The target is a DUF3768 domain-containing protein from Pararhizobium mangrovi, and the sequence used here may represent one domain of it. Its binding site combines a short strand with neighboring helices and loops, offering exposed backbone, a hydrophobic patch and several basic side chains. The binder is a nanobody, numbered sequentially along its chain rather than by an antibody scheme.

Target sequence: MTGNGKDTALGDRDRDPRRAAVRRLNDGLRQTFEGGDILMTPAVRSLPIPEMKDLLVAVQRFDAFTEQNDPHGEHDFGSIEQGGATYFWKIDCYDRDRVFASPDPADPSVTARVMTVMRADEY

Starting nanobody: QVQLQESGGGLVQAGGSLRLSCKASGISIDDALNTWYRQAPGKERELVALIMADGGAATVDSVKGRFTISRDNVQNTVYLEMNNLKPEDTAVYYCNAYDLDTGEEYWGQGTQVTVSS

Predicted starting complex, target first:
């Protein structure tokens, strides 16, 4: 009985339904490449196919979120070390016309979700 | 023996659409990383789009929102749907399969796409 009481005392921030919905949509796009667009920058596009495959799999399986690197818990950015280089992946949420930020990133019907995979020096 | 056969290229006006097909034999596309490349005259071959063995797909910035890669595992075929075509999309388009089991890489012979202004 006692262990669950402490977990349920976490603040609204950790259980914010909007942030949790954004996190789930971002995770879905990152893990499956479905629900949005995946873009690659020139350095990533230039990788030999085996290295590009390894990088994209590492992005799909990324789980190294911390309070420092993911302070809002939305799972929208991460860093991967591979082959002596640092790569970033980043998810941006736009409106459907991709002119402005999404009016509600928790609502896929009004959001164009885009993940970009890049070498760190291209960020 | 593994073969990749591209089709669906042709001449189209700017703003038009084409769907390229890459029919594979001798390899199952769901065991491979499948990629579309293109090469314009005098340029290096460049990546356009890829689809992972698990079905995850990605494209390059220059074709974002215009090109979609997909596949049909029953037909053993990978597709590139190309919309809002521009003259700069003119190139020979090649499909590539990277067999995840053997590590072997296979290329098709290419299909020409020409976009007139």
């Amino acid at each position: 009985m006692t262990g669950n009481g402490k977990d349920t005392a976490l603040g609204d921030r950790d259980r914010d339904p909007r942030r949790a919905a954004v996190r789930r949509l971002n995770d879905g796009l990152r893990q499956t490449f479905e629900g949005g667009d995946i873009l690659m920058t020139p350095a990533v596009r230039s990788l030999p196919i085996p290295e590009m495959k390894d990088l994209l799999v590492a992005v799909q399986r990324f789980d190294a979120f911390t309070e420092q690197n993911d302070p809002h818990g939305e799972h929208d950015f991460g860093s991967i070390e591979q082959g002596g280089a640092t790569y970033f992946w980043k998810i941006d949420c736009y409106d459907r016309d991709r002119v402005f930020a999404s009016p509600d990133p928790a609502d896929p019907s009004v959001t164009a979700r885009v993940m970009t995979v890049m070498r760190a020096d291209e960020y | 023996q593994v073969q990749l056969q591209e089709s669906g290229g042709g001449l189209v006006q700017a703003g038009g659409s084409l769907r390229l097909s890459c029919k594979a034999s001798g390899i199952s596309i769901d065991d491979a990383l499948n990629t579309w490349y293109r090469q314009a005259p005098g340029k290096e071959r460049e990546l356009v789009a890829l689809i992972m063995a698990d079905g995850g797909a990605a494209t390059v910035d220059s074709v974002k929102g215009r090109f979609t890669i997909s596949r049909d595992n029953v037909q053993n075929t990978v597709y590139l749907e190309m919309n809002n075509l521009k003259p700069e999309d003119t190139a020979v388009y090649y499909c590539n399969a990277y067999d995840l089991d053997t590590g072997e890489e296979y290329w098709g012979q290419g299909t020409q796409v020409t976009v007139s202004s």

Every structure and every effect on binding described here comes from computational prediction, and none is measured.

In the starting model, the nanobody's CDR2 runs alongside the target strand, where T59 forms backbone hydrogen bonds with target I38 and M40. The same loop reaches the helical surface around target M52, L56 and Q60, while CDR1 and CDR3 meet target I49, P50 and K53. Each variant is compared with the parent, meaning the best design so far, which at first is the starting nanobody.

The first variant, Y98N in CDR3, is predicted to diminish binding sharply. The parent's tyrosine lies against target I49 and P50, whereas the variant cannot be placed on the target with confidence. Aromatic rings pack well against proline and aliphatic side chains, and a short, polar asparagine probably cannot cover the same surface.

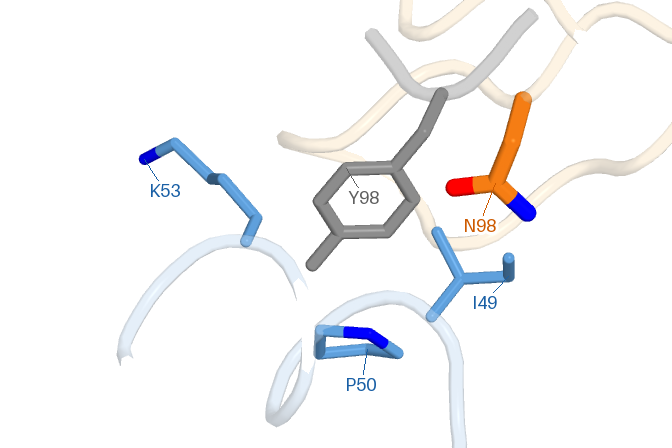
Y98N is shown with the old side chain in gray, the new one in orange, and target I49, P50 and K53 in blue. Only one of the repeated predictions is pictured each time, with dashes for its possible hydrogen bonds; the text counts only contacts that most of the models share.

L50Y, in CDR2, is computed to be highly unfavorable. The leucine sits among target M40, M52 and L56, and with tyrosine the model finds no reliable binding arrangement. This hydrophobic cluster may have no room for a rigid ring and no partner for its hydroxyl.

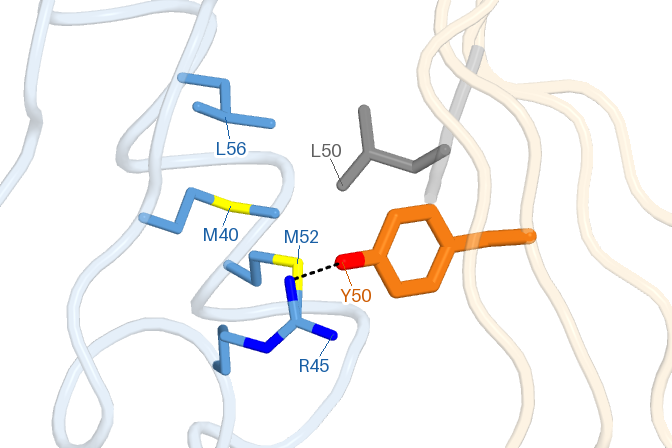
L50Y is seen with target M40, R45, M52 and L56.

For G56D, also in CDR2, the predicted effect is strongly negative. The glycine only grazes target T32 and F33, and the aspartate variant has no well-defined placement. A plausible explanation is that the new side chain crowds this spot and brings a charge close to a phenyl ring, which cannot compensate for the water it displaces.

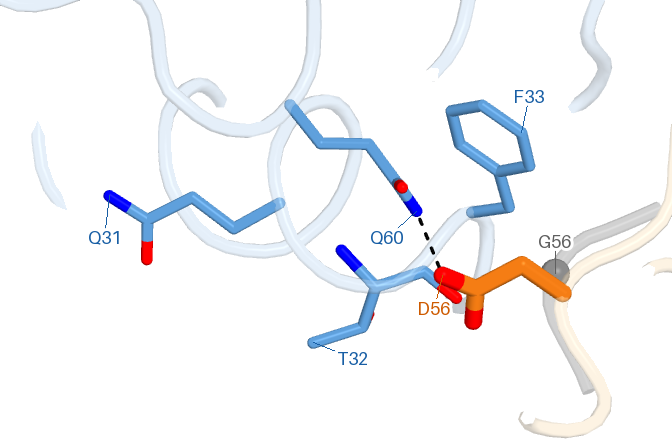
G56D appears beside target Q31, T32, F33 and Q60.

D54E is predicted to be harmful. The parent's aspartate in CDR2 hydrogen-bonds to target Q60, while the variant's position on the target is uncertain. Glutamate keeps the charge but adds a methylene group, so the loss may reflect a hydrogen bond that depends on reach and angle.

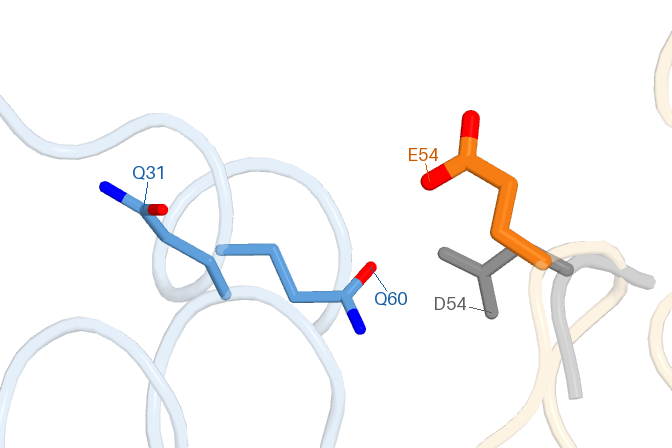
D54E is drawn with target Q31 and Q60.

With A58S, binding is predicted to diminish greatly. The alanine's methyl group nestles against I38 and M40 on the target strand, and the serine variant yields no trustworthy complex. Although serine is barely larger, its hydroxyl would be costly to bury between nonpolar side chains, which may explain so large an effect.

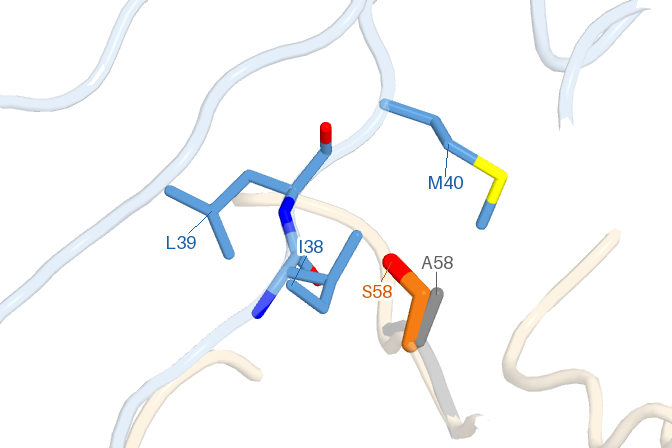
A58S, laid onto the parent's pose, is shown with target I38, L39 and M40.

G56L is computed to be very unfavorable. The glycine's faint contact with target T32 and F33 gives way to a model with no dependable docking. Leucine would suit a phenylalanine neighbor chemically, so its failure alongside aspartate suggests that space is limited here.

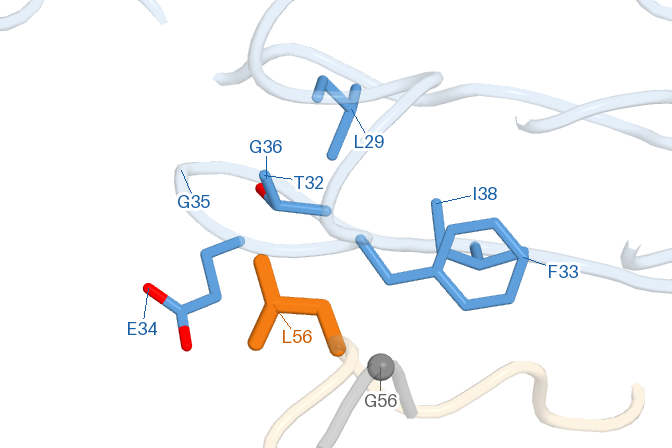
G56L is overlaid on the parent's pose, near target residues including T32, F33 and I38.

The substitution G56S is predicted to boost binding substantially. Where glycine hardly reaches the target, serine rests against target F33 and hydrogen-bonds to target Q60. It seems small enough to fit while still supplying a useful polar group.

The rest of the interface adjusts too. Nanobody D61 gains a backbone hydrogen bond with target M40, while nanobody Y37 loses contact with target I49 and nanobody M52 with target F33 and V57. The predicted gain may therefore owe something to this resettling as well. The G56S variant becomes the parent.

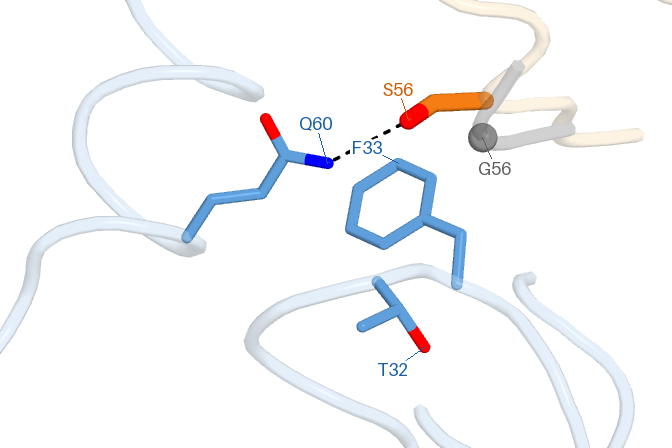
G56S is shown with target T32, F33 and Q60.

On this new parent, Y98M has a strongly negative predicted effect. The tyrosine's packing against target I49 and P50 is replaced by an unresolved binding arrangement. Methionine is hydrophobic but narrow and flexible, which suggests that the position needs a broad, flat surface as well as nonpolar character.

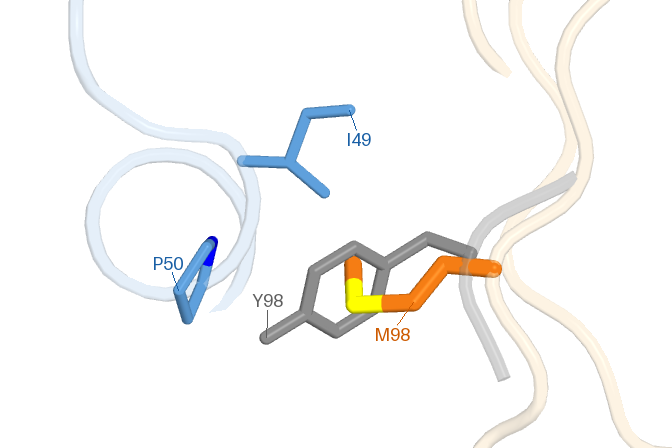
Y98M is placed on the parent's pose next to target I49 and P50.

S56N is predicted to be very harmful. Serine contacts target F33 and bonds to target Q60, but with asparagine the nanobody no longer docks convincingly. An amide can also form hydrogen bonds, so size and shape are the likelier problem. Aspartate, leucine and asparagine all branch at the gamma carbon, and this spot may not accommodate such a branch.

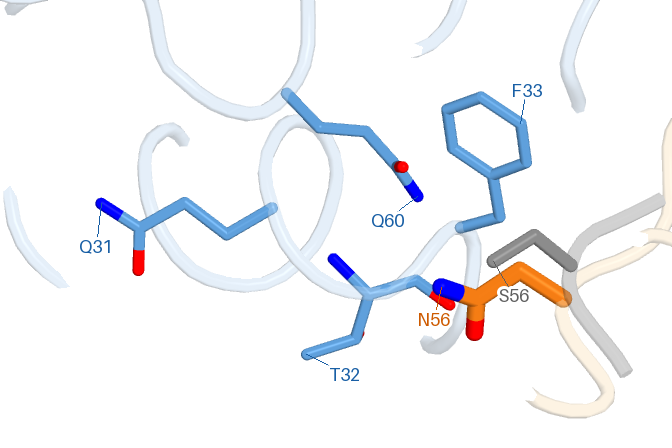
S56N appears with target Q31, T32, F33 and Q60.

Y98R is computed to be markedly unfavorable. In place of the ring's contacts with target I49 and P50, there is no credible model of the complex. Arginine puts a charged, flexible chain on a nonpolar patch, and its result agrees with those for asparagine and methionine in pointing to a preference for the aromatic ring.

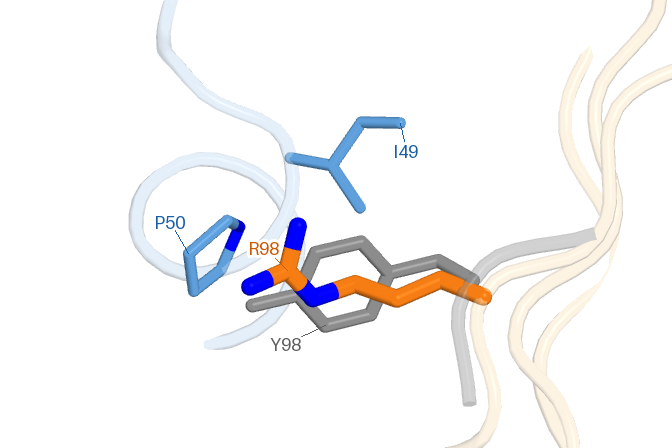
Y98R is superimposed on the parent's pose beside target I49 and P50.

A58Y is predicted to diminish binding severely. Alanine touches both target I38 and M40, whereas tyrosine keeps only M40 and the whole nanobody shifts. Nanobody M52 regains target F33, but nanobody L33 loses target I49, and nanobody L47 loses target R45 and M52. The ring appears to push the partners out of register. Together with the serine result, this suggests that position 58 needs to be both small and nonpolar.

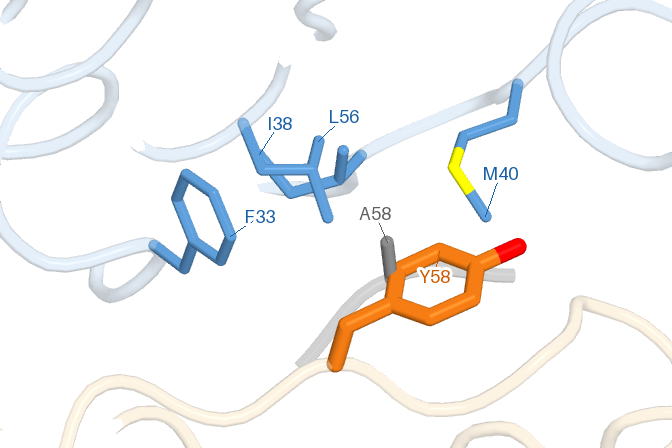
A58Y is drawn among target F33, I38, M40 and L56.

For A53E, in CDR2, the predicted effect is positive. The alanine has no consistent contact with the target, while glutamate forms a salt bridge with target K53. Nanobody L100 loses its packing against that lysine, but the charge pair apparently outweighs the loss. A previously idle position now complements a basic residue, and A53E joins G56S in the parent.

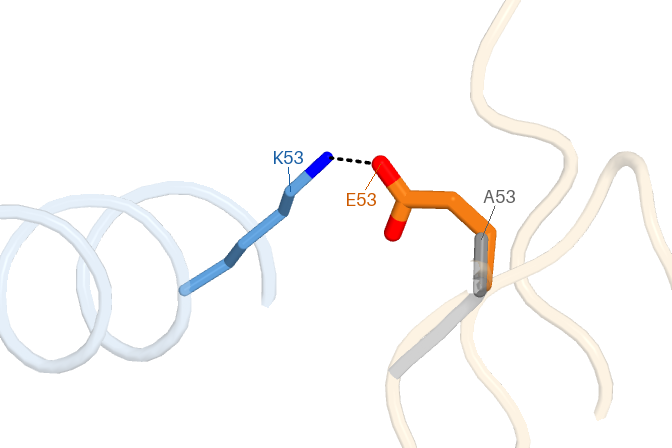
A53E is shown with target K53.

L100F, in CDR3, is predicted to be harmless but no help. The leucine now only brushes target K53, whereas phenylalanine lies against target I49, P50 and K53. The contacts do not explain why this broader coverage brings no predicted gain, a reminder that touching more of a target need not improve a design. The parent keeps its leucine.

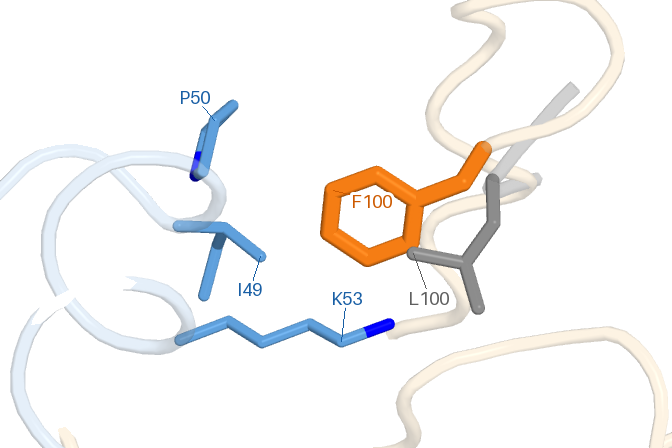
L100F is seen with target I49, P50 and K53.

In CDR1, L33F is computed to be unfavorable. Leucine contacts target I49 and K53, and phenylalanine keeps both while adding target M52. Elsewhere, nanobody L100 returns to target K53, but nanobody D61 loses its backbone hydrogen bond with target M40. The larger ring may buy local packing at the expense of alignment along the target strand.

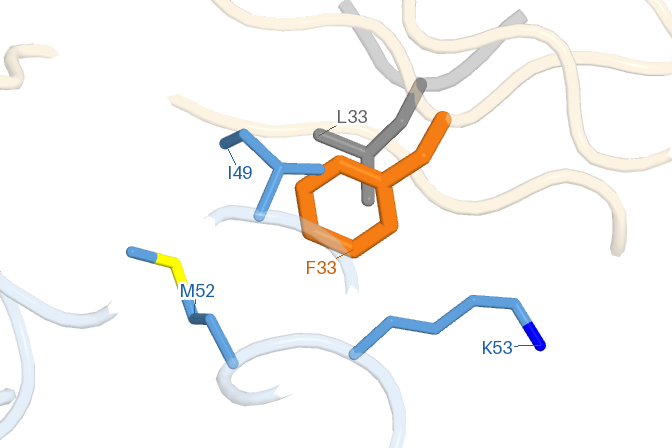
L33F appears with target I49, M52 and K53.

T59S leaves predicted binding essentially unchanged. Threonine and serine make the same backbone hydrogen bonds with target I38 and M40. Because the main chain supplies these bonds, threonine's extra methyl group probably matters little. The substitution is not carried forward.

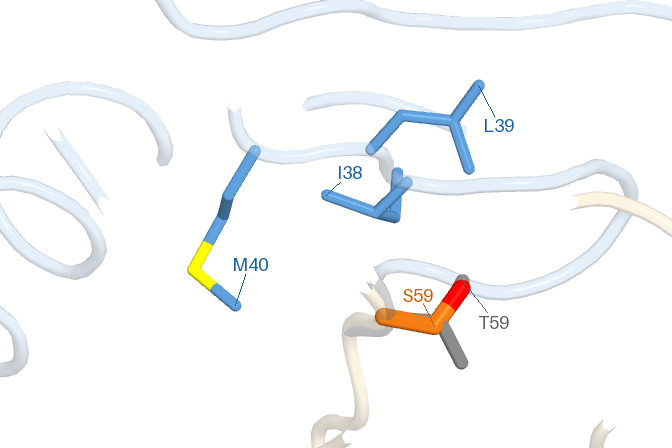
T59S is drawn alongside target I38, L39 and M40.

L33I is predicted to be helpful. Isoleucine meets the same target residues as leucine, I49 and K53, so the contacts alone do not account for the improvement. Its branch lies closer to the backbone and may give a snugger fit without the bulk of phenylalanine. L33I is added to the parent.

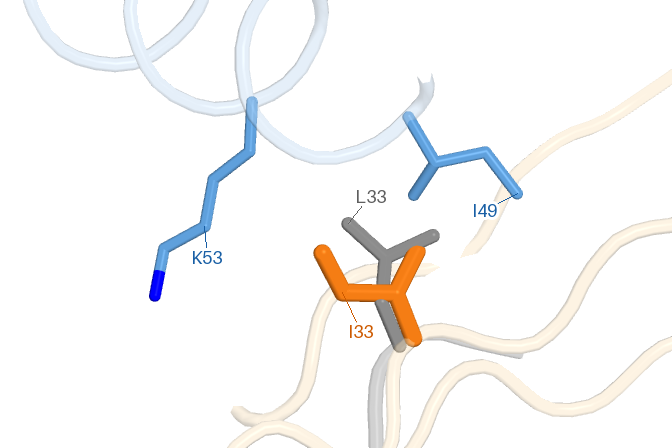
L33I is shown against target I49 and K53.

The predicted effect of A57P, in CDR2, is neutral. Alanine skims target F33 and I38, while proline settles more firmly on F33. At the same time, nanobody E46 loses its packing against target R45, and the two changes may offset each other. The parent retains alanine.

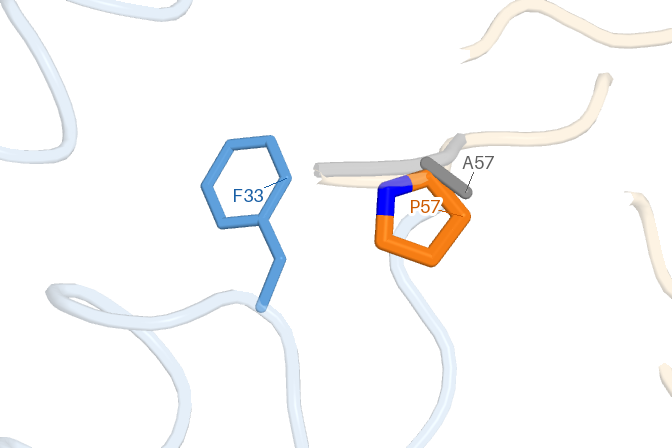
A57P is seen next to target F33.

The best design overall is L33I/A53E/G56S. It is predicted to bind far better than the starting nanobody, and its interface is modelled with confidence.

Final nanobody: QVQLQESGGGLVQAGGSLRLSCKASGISIDDAINTWYRQAPGKERELVALIMEDGSAATVDSVKGRFTISRDNVQNTVYLEMNNLKPEDTAVYYCNAYDLDTGEEYWGQGTQVTVSS

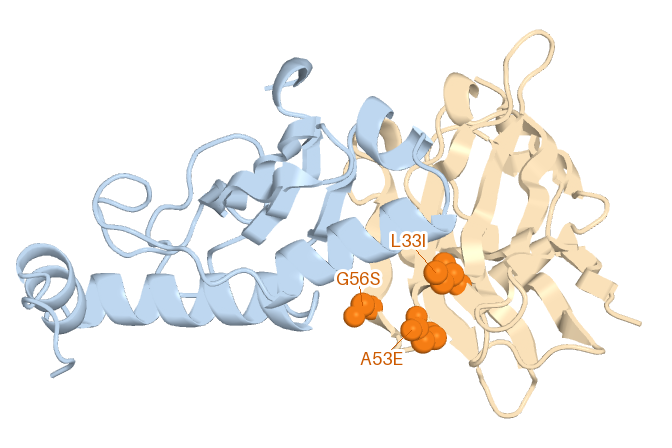
The whole final complex is shown with the target in pale blue, the nanobody in pale orange and the side chains that differ from the start as orange spheres.

Against this target, the predictions favor a binder that pairs with the exposed strand and fits the adjacent hydrophobic surface closely. Nanobody T59 and D61 make the backbone hydrogen bonds to target I38 and M40, with serine serving equally well at 59. Next to them, position 58 is best kept small and nonpolar, as alanine. On the helical surface, the favored nanobody residues are leucine at 50 against target M52, isoleucine at 33 against target I49 and K53, and an aromatic tyrosine at 98 over target I49 and P50. Nanobody L47 and M52 add further packing, though neither is varied here.

Among polar groups, the predictions favor serine at nanobody position 56, which reaches target F33 and Q60, aspartate over glutamate at 54, and glutamate at 53 to pair with target K53. Framework E46 makes another salt bridge in the final model, with target R45.

The changes to avoid, according to the predictions, are aromatic rings at nanobody positions 33, 50 and 58, a hydroxyl at 58, side chains larger than serine at 56, and loss of the ring at 98. Added contact at 57 or 100 brings no computed benefit, so a precise fit and well-placed polar partners appear to matter more here than extra bulk.